A tryptophan, with a phenylalanine one helical turn away, marks the site where a 67-residue minibinder meets its target, a response regulator. Around these rings lie smaller nonpolar side chains, several aspartates and an arginine. All structures here are predicted, and every effect on binding is computed from them rather than measured.

Target sequence: MPTILIVDDEDNLRLLYRKELEDEGFEVLEAASAEEGLRLFEQHRPDLVVLDIRMPGMNGLEAMAQVLDRDRRVPIVLHTAYDSYRDDFTSWAADAYVTKSADTSELVRTVRRLLEERAHLGPPEL

Starting binder: QSSLVTVFEIALDRLEEAVPNGELNEKRFERLMDSFYEALKEAKLSPEDEAPLADRIVAVYNQFLRR

Predicted starting complex, target first:
Amino acid sequence: MPTILIVDDEDNLRLLYRKELEDEGFEVLEAASAEEGLRLFEQHRPDLVVLDIRMPGMNGLEAMAQVLDRDRRVPIVLHTAYDSYRDDFTSWAADAYVTKSADTSELVRTVRRLLEERAHLGPPEL
Amino acid sequence: QSSLVTVFEIALDRLEEAVPNGELNEKRFERLMDSFYEALKEAKLSPEDEAPLADRIVAVYNQFLRR
Repeated sequence: MPTILIVDDEDNLRLLYRKELEDEGFEVLEAASAEEGLRLFEQHRPDLVVLDIRMPGMNGLEAMAQVLDRDRRVPIVLHTAYDSYRDDFTSWAADAYVTKSADTSELVRTVRRLLEERAHLGPPEL
Repeated sequence: QSSLVTVFEIALDRLEEAVPNGELNEKRFERLMDSFYEALKEAKLSPEDEAPLADRIVAVYNQFLRR
């Protein structure tokens, strides 16, 4: 069962995304800050990380750099209210960029796609 | 510093793939190049770490011209 780490400082949004992903059959770890997220990443080594960009303290792009330093292969989704980071070169280190929306279906589809792509590196049905 | 180098390397890997696949128009490519140079300047990497990244971006630019 894939484990997803969600890092977002807004409690209500983080609860929403957790419930949506749990309903799809994922295990979810949640963090309210980048620092908490990095501790959970080291302890649990989740299969995918969802990062908000704009957070107090360490921002999500900084957190991404720290995650990638520890595991270059883990899929990272940037999940943010702002489209302006799409042409930011550093955001291109992430595997996906999803703009926050009341409709969570894009986030769920993106997470499922990236986990399926990672699974193709294992024993495929070829 | 090493985590910043890793970010640049991964982003360059993806840009190197996107250019020959025709995924970027000229406007987006120019914005990404501007963003790259700003990010590289702000990172203040050692010349030893910076030079290979700069060499790769020049190669990407040349690939874009040929696409």

On the binder's first helix, Phe8, Ala11 and Leu12 meet target Phe89, while Ala11, Arg14 and Ala18 meet target Trp92. Its second helix runs along target Asp87 to Phe89. Each mutant is made from the best design so far.

Leu4Met, Thr6Val and Phe8Tyr, all in the first helix, together make the binder bind better in the prediction. Met4 grazes target Ala65 and Thr90, where leucine had no stable contact. Val6 keeps threonine's packing against target Leu68 and Arg72, and Tyr8 stays on target Phe89. Valine may suit its leucine neighbour better than a hydroxyl-bearing side chain does, but no single substitution can be credited. All three are carried forward.

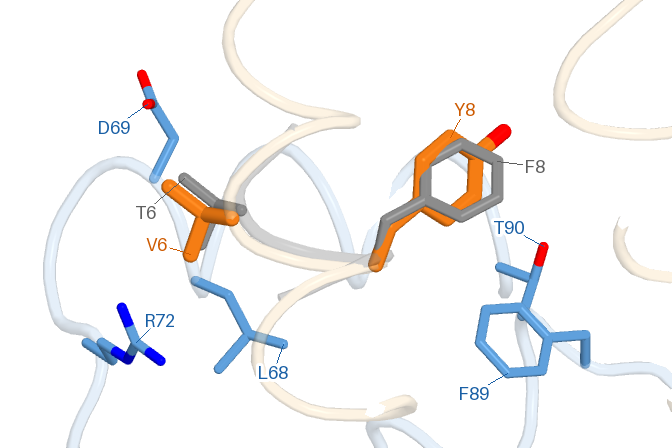
Thr6Val and Phe8Tyr near target Leu68, Arg72 and Phe89, with old side chains gray, new ones orange and target residues blue. Dashes in these pictures mark polar contacts in a single prediction; the text counts only contacts that most of the models share.

Introducing Leu32Arg and Ala39Glu into the second helix sharply lowers predicted affinity. Leu32 normally rests against target Asp87 and Trp92, and Ala39 just reaches target Thr90. The mutant cannot be placed reliably, possibly because a charge is costly where leucine covers the tryptophan ring.

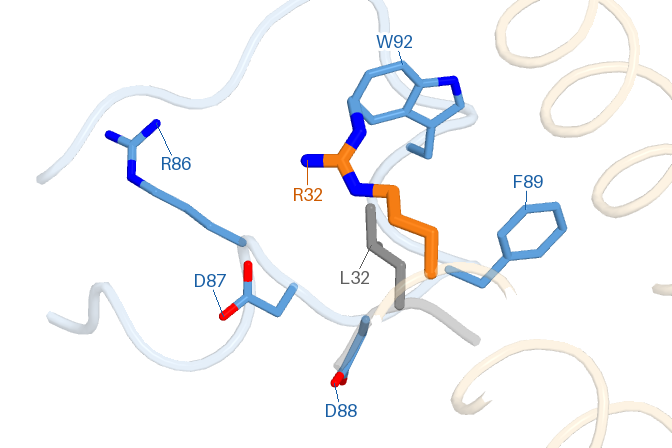
Leu32Arg beside target Asp87, Phe89 and Trp92.

Given Glu9Lys, Arg28Glu and Phe36Leu, the binder is expected to bind worse. The charge reversals remove the salt bridges from Glu9 to target Arg72 and from Arg28 to target Asp87, while Leu36 still meets target Phe89. Setting like charges near each other is the likely cost.

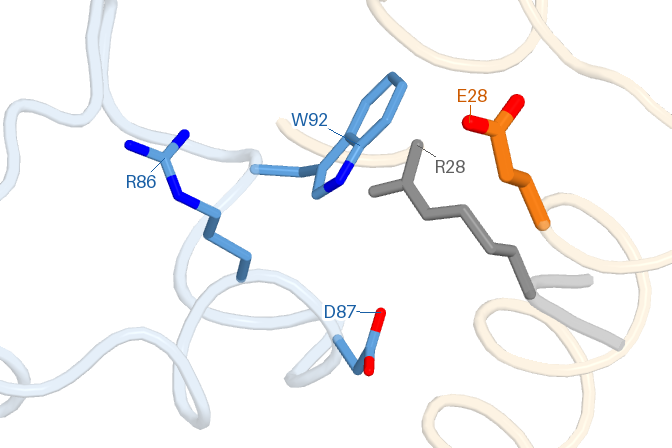
Arg28Glu with target Arg86, Asp87 and Trp92.

Against the best design so far, the mutant with Val7Phe and Leu32Tyr has a far looser modelled hold. Val7 fits against target Ala65, Thr90 and Ala93, and Leu32 against target Asp87 and Trp92. No dependable complex emerges with the aromatic replacements, suggesting too little room for one or both.

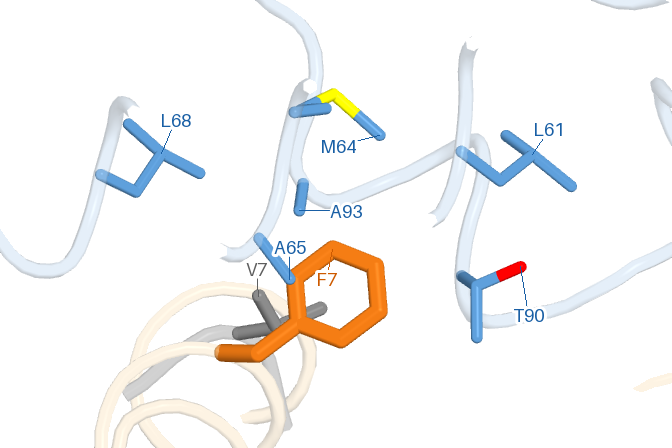
Val7Phe among target Ala65, Leu68, Thr90 and Ala93.

Ala11Leu and Arg14Met make predicted binding much worse, leaving the binder's placement uncertain. Ala11 lies against target Phe89 and Trp92, where leucine may be too large. Arg14 hydrogen-bonds to the target backbone from Trp92 to Ala94 and pairs with target Asp95, roles that methionine's side chain cannot fill.

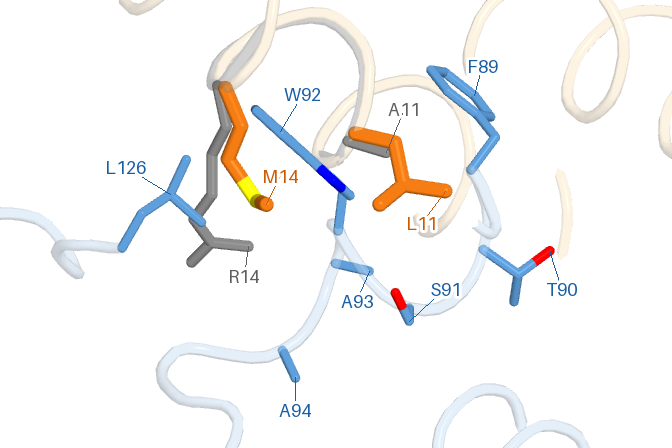
Arg14Met and Ala11Leu, overlaid on the earlier design's pose, near target Phe89, Trp92 and Ala94.

Introducing Ile10Ala, Leu12Lys and Ala39Leu greatly lowers computed affinity, and no clear binding arrangement remains. Ile10 ordinarily covers target Leu68, Arg72 and Ala93, Leu12 lies on target Phe89, and Ala39 skims target Thr90. Trimming one nonpolar contact and charging another plausibly hurts, though bulk at binder position 39 could also contribute.

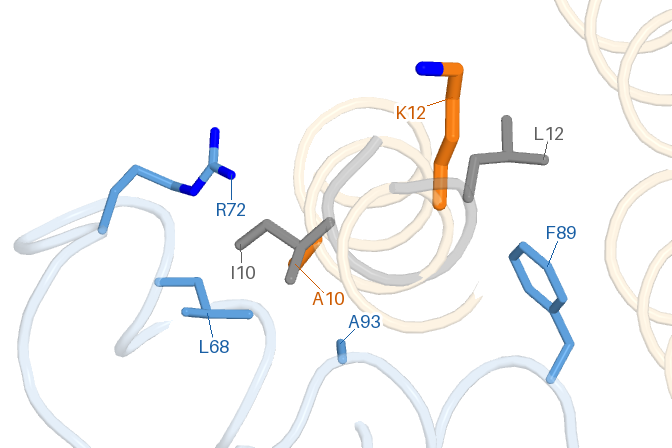
Ile10Ala and Leu12Lys with target Leu68, Arg72, Phe89 and Ala93.

If the binder is given Ala11Gln and Asp13Tyr, it is predicted to bind far worse, with no trustworthy pose. Asp13 only brushes target Arg72, so suspicion falls mainly on the glutamine, which puts a longer, polar side chain where a methyl group meets the target's two rings.

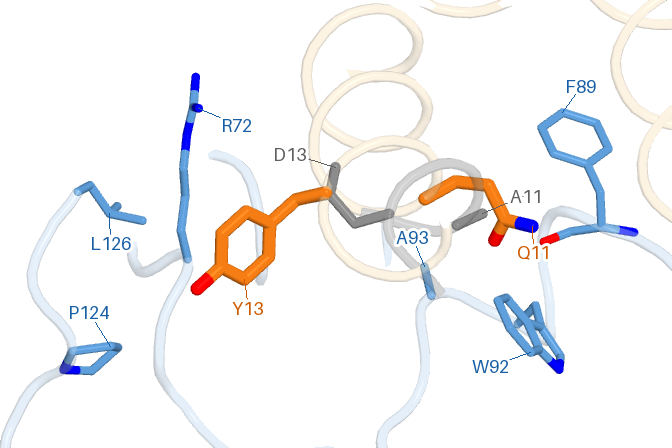
Ala11Gln and Asp13Tyr near target Arg72, Phe89 and Trp92.

With Glu9Asp and Arg31His, the modelled hold is about as firm as that of the best design so far. The shorter Asp9 still forms a salt bridge with target Arg72. His31 keeps arginine's packing against target Asp87 without the salt bridge, which therefore seems dispensable. Neither substitution is kept.

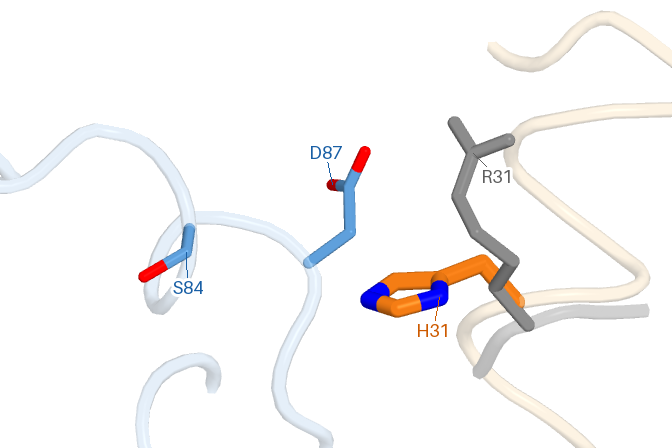
Arg31His beside target Ser84 and Asp87.

Tyr8Phe and Ala11Trp make the binder much weaker in the prediction, and its position on the target is unresolved. Phe8 merely restores the starting residue, which also lay on target Phe89. The likelier problem is a bulky indole at binder position 11, crowding target Phe89 and Trp92.

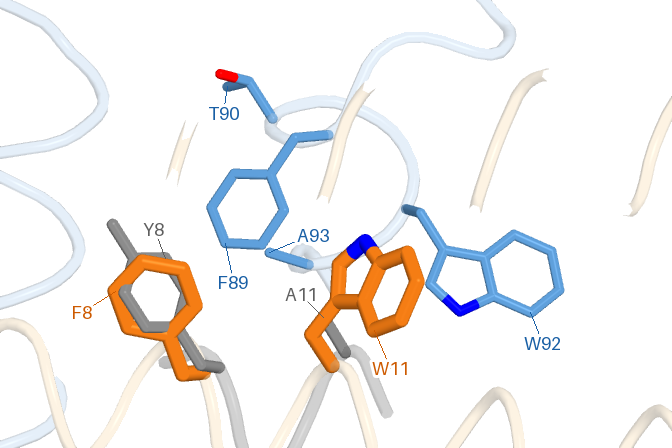
Ala11Trp and Tyr8Phe with target Phe89, Thr90, Trp92 and Ala93.

Introducing Ala11Phe, Arg14Tyr and Ala18Gln lowers predicted affinity steeply. All three original residues line the first helix against target Trp92. The mutant has no reliable pose to inspect, but crowding of that ring and loss of arginine's polar bonds are both plausible.

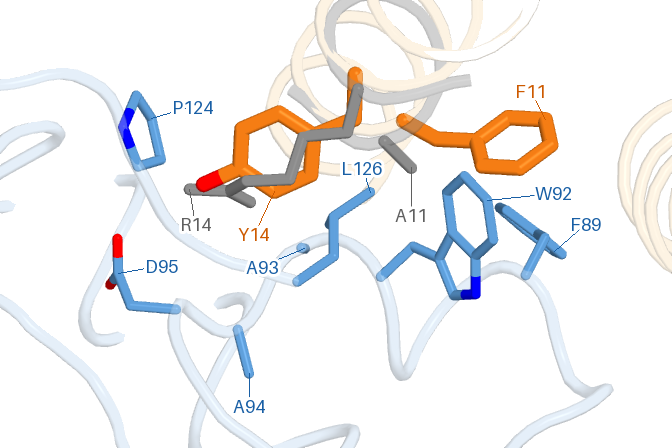
Arg14Tyr and Ala11Phe near target Phe89, Trp92 and Asp95.

Given Ser3Ile, Ala11Ile and Arg31Phe, the binder is expected to bind far worse. Ile3 keeps serine's contacts with target Ala65 and Asp69, and Phe31 meets target Asp87 without a salt bridge. Ile11 adds target Thr90 and Ala93 to alanine's contacts, but binder Val7 loses those same partners and Val6 loses target Arg72. The larger residue may be propping the helix away from the surface.

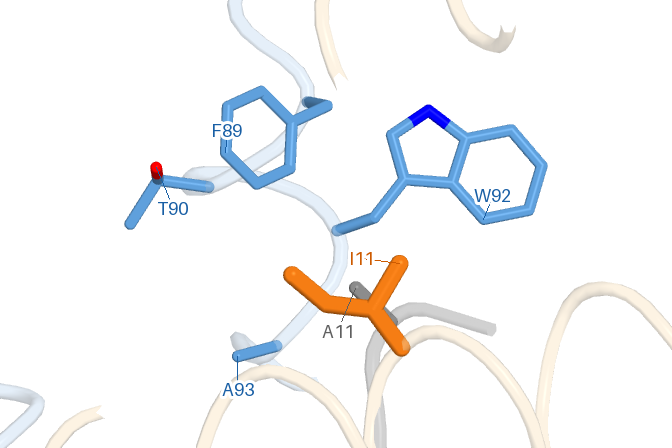
Ala11Ile among target Phe89, Thr90, Trp92 and Ala93.

Compared with the best design so far, the Arg28Tyr and Leu32Thr mutant has a much looser computed grip. Tyr28 trades the salt bridge to target Asp87 for packing on Asp87 and Trp92, plus hydrogen bonds to Trp92 and the Arg86 backbone. Thr32 touches target Phe89 instead of Asp87 and Trp92. The new contacts apparently cannot replace the charge pair and leucine's fit.

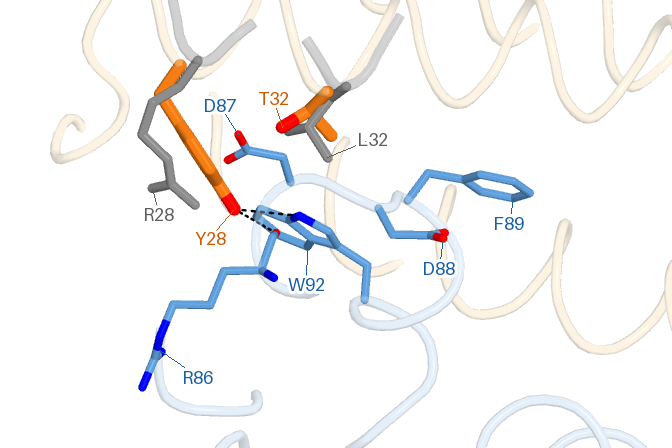
Leu32Thr and Arg28Tyr with target Arg86, Asp87, Phe89 and Trp92.

Ser3Thr, Arg28Leu and Leu32Gln make predicted binding far worse. Thr3 keeps target Ala65 but loses Asp69, and Leu28 gives up the salt bridge without finding another partner. Gln32 still lies on target Trp92 and hydrogen-bonds to it and to the Arg86 backbone. Such bonds may not repay the cost of taking an amide out of water.

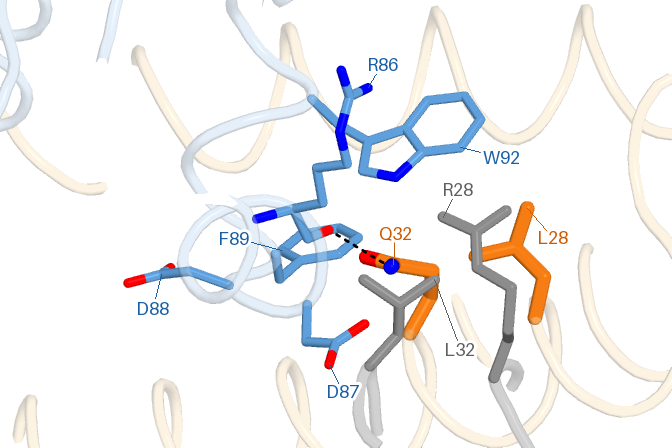
Leu32Gln and Arg28Leu near target Arg86, Asp87 and Trp92.

Introducing Ser3Thr and Arg31Gln leaves predicted affinity about the same, and neither is retained. Thr3 meets target Ala65 and Asp69 as serine does. Gln31 loses the salt bridge and hardly reaches target Asp87, which binder Arg28 still engages. This also suggests that Ser3Thr is not the previous mutant's main problem.

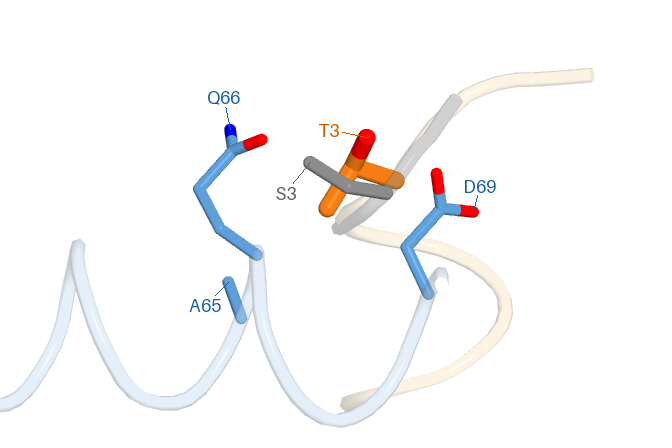
Ser3Thr beside target Ala65, Gln66 and Asp69.

If the binder receives Tyr8Asp, Leu24Ile and Lys41Gly, it is predicted to bind much worse. Asp8 still touches target Phe89, Ile24 in the loop still touches target Trp92, and position 41 has no stable target contact either way, so the contacts do not explain the drop. A carboxylate against a phenyl ring, or a glycine loosening the second helix, might.

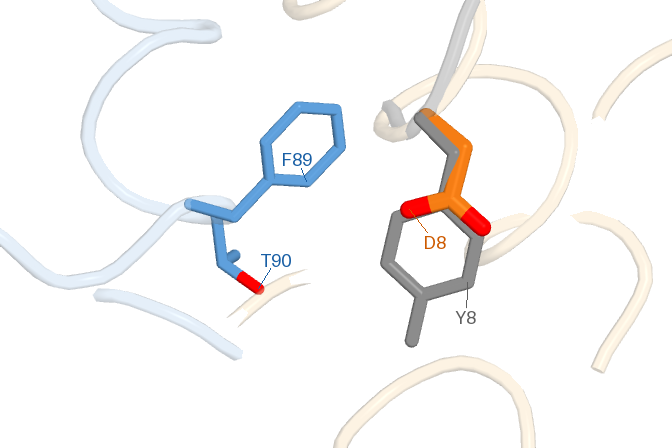
Tyr8Asp with target Phe89 and Thr90.

Against the best design so far, the mutant with Leu12Asn, Arg14Ala and Leu32Gln has a far looser predicted hold and no settled pose. Amides replace the leucines lying on target Phe89 and Trp92, and alanine cannot reproduce arginine's bonds to the target backbone and Asp95. Any of these could contribute.

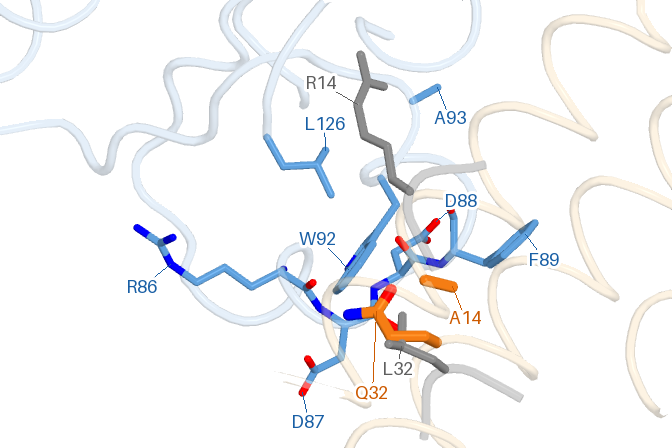
Arg14Ala and Leu32Gln, overlaid on the earlier design's pose, near target Asp87, Phe89 and Trp92.

Ser3Pro and Arg14His make the binder bind better in the prediction. Pro3 keeps target Asp69 but loses Ala65, and sits at the start of the first helix, where proline is often well accommodated. His14 retains hydrogen bonds to the backbone of target Trp92 and Ala94, and packs against Ala93 and Asp95 without arginine's salt bridge. Binder Leu15 now reaches target Trp92. A steadier helix start or a more compact hydrogen-bond donor could be responsible, and both substitutions are carried forward.

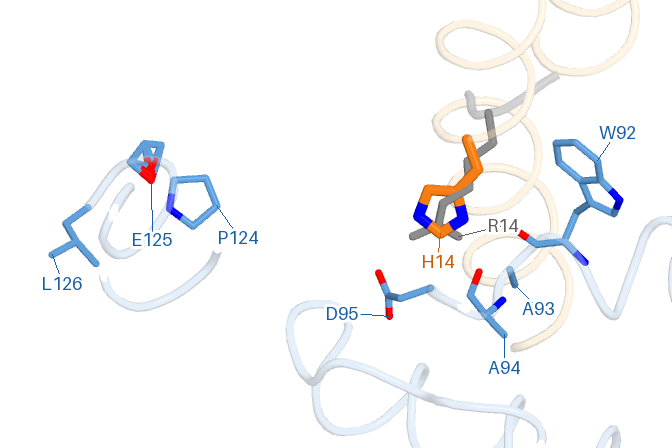
Arg14His beside target Trp92, Ala93, Ala94 and Asp95.

Introducing Ile10Glu, Asp13Glu and Leu24Gln greatly lowers computed affinity. Glu10 keeps isoleucine's neighbours and adds a salt bridge to target Arg72, while Glu13 loses a faint contact with that arginine and Gln24 leaves target Trp92. The bridge probably cannot offset both a charge beside target Leu68 and reduced cover for the tryptophan.

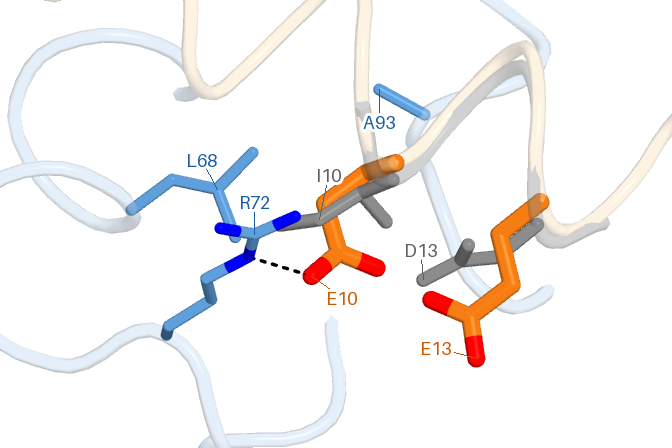
Ile10Glu and Asp13Glu with target Leu68, Arg72 and Ala93.

The best design overall carries Ser3Pro, Leu4Met, Thr6Val, Phe8Tyr and Arg14His. It is predicted to bind far better than the starting binder, with a confidently modelled interface.

Final binder: QSPMVVVYEIALDHLEEAVPNGELNEKRFERLMDSFYEALKEAKLSPEDEAPLADRIVAVYNQFLRR

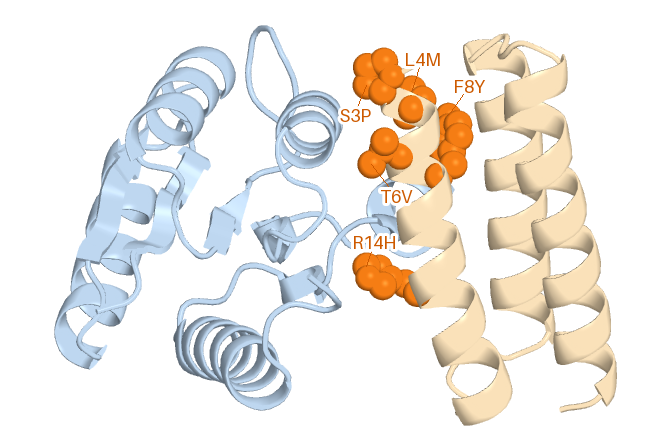
The whole final complex, with the target pale blue, the binder pale orange and side chains that differ from the start as orange spheres.

The predictions favor a binder that surrounds target Phe89 and Trp92 with closely fitting nonpolar side chains: a small alanine at binder position 11, an aromatic ring at 8, and leucines at 12, 15, 24 and 32. Binder Val6, Val7 and Ile10 extend this surface over target Ala65, Leu68 and Ala93. At the edges, they favor an acid at binder position 9 for target Arg72, arginine at 28 for target Asp87, and a residue such as histidine at 14 that can hydrogen-bond to the target backbone. Binder positions 3 and 31 appear more forgiving.

Because the substitutions come in groups, these preferences are inferences. The predictions weigh most consistently against enlarging binder Ala11 or putting a polar or charged residue in place of Leu32. They also discourage reversing the charges at binder positions 9 and 28, or placing acids at 8 and 10, even where a new salt bridge forms.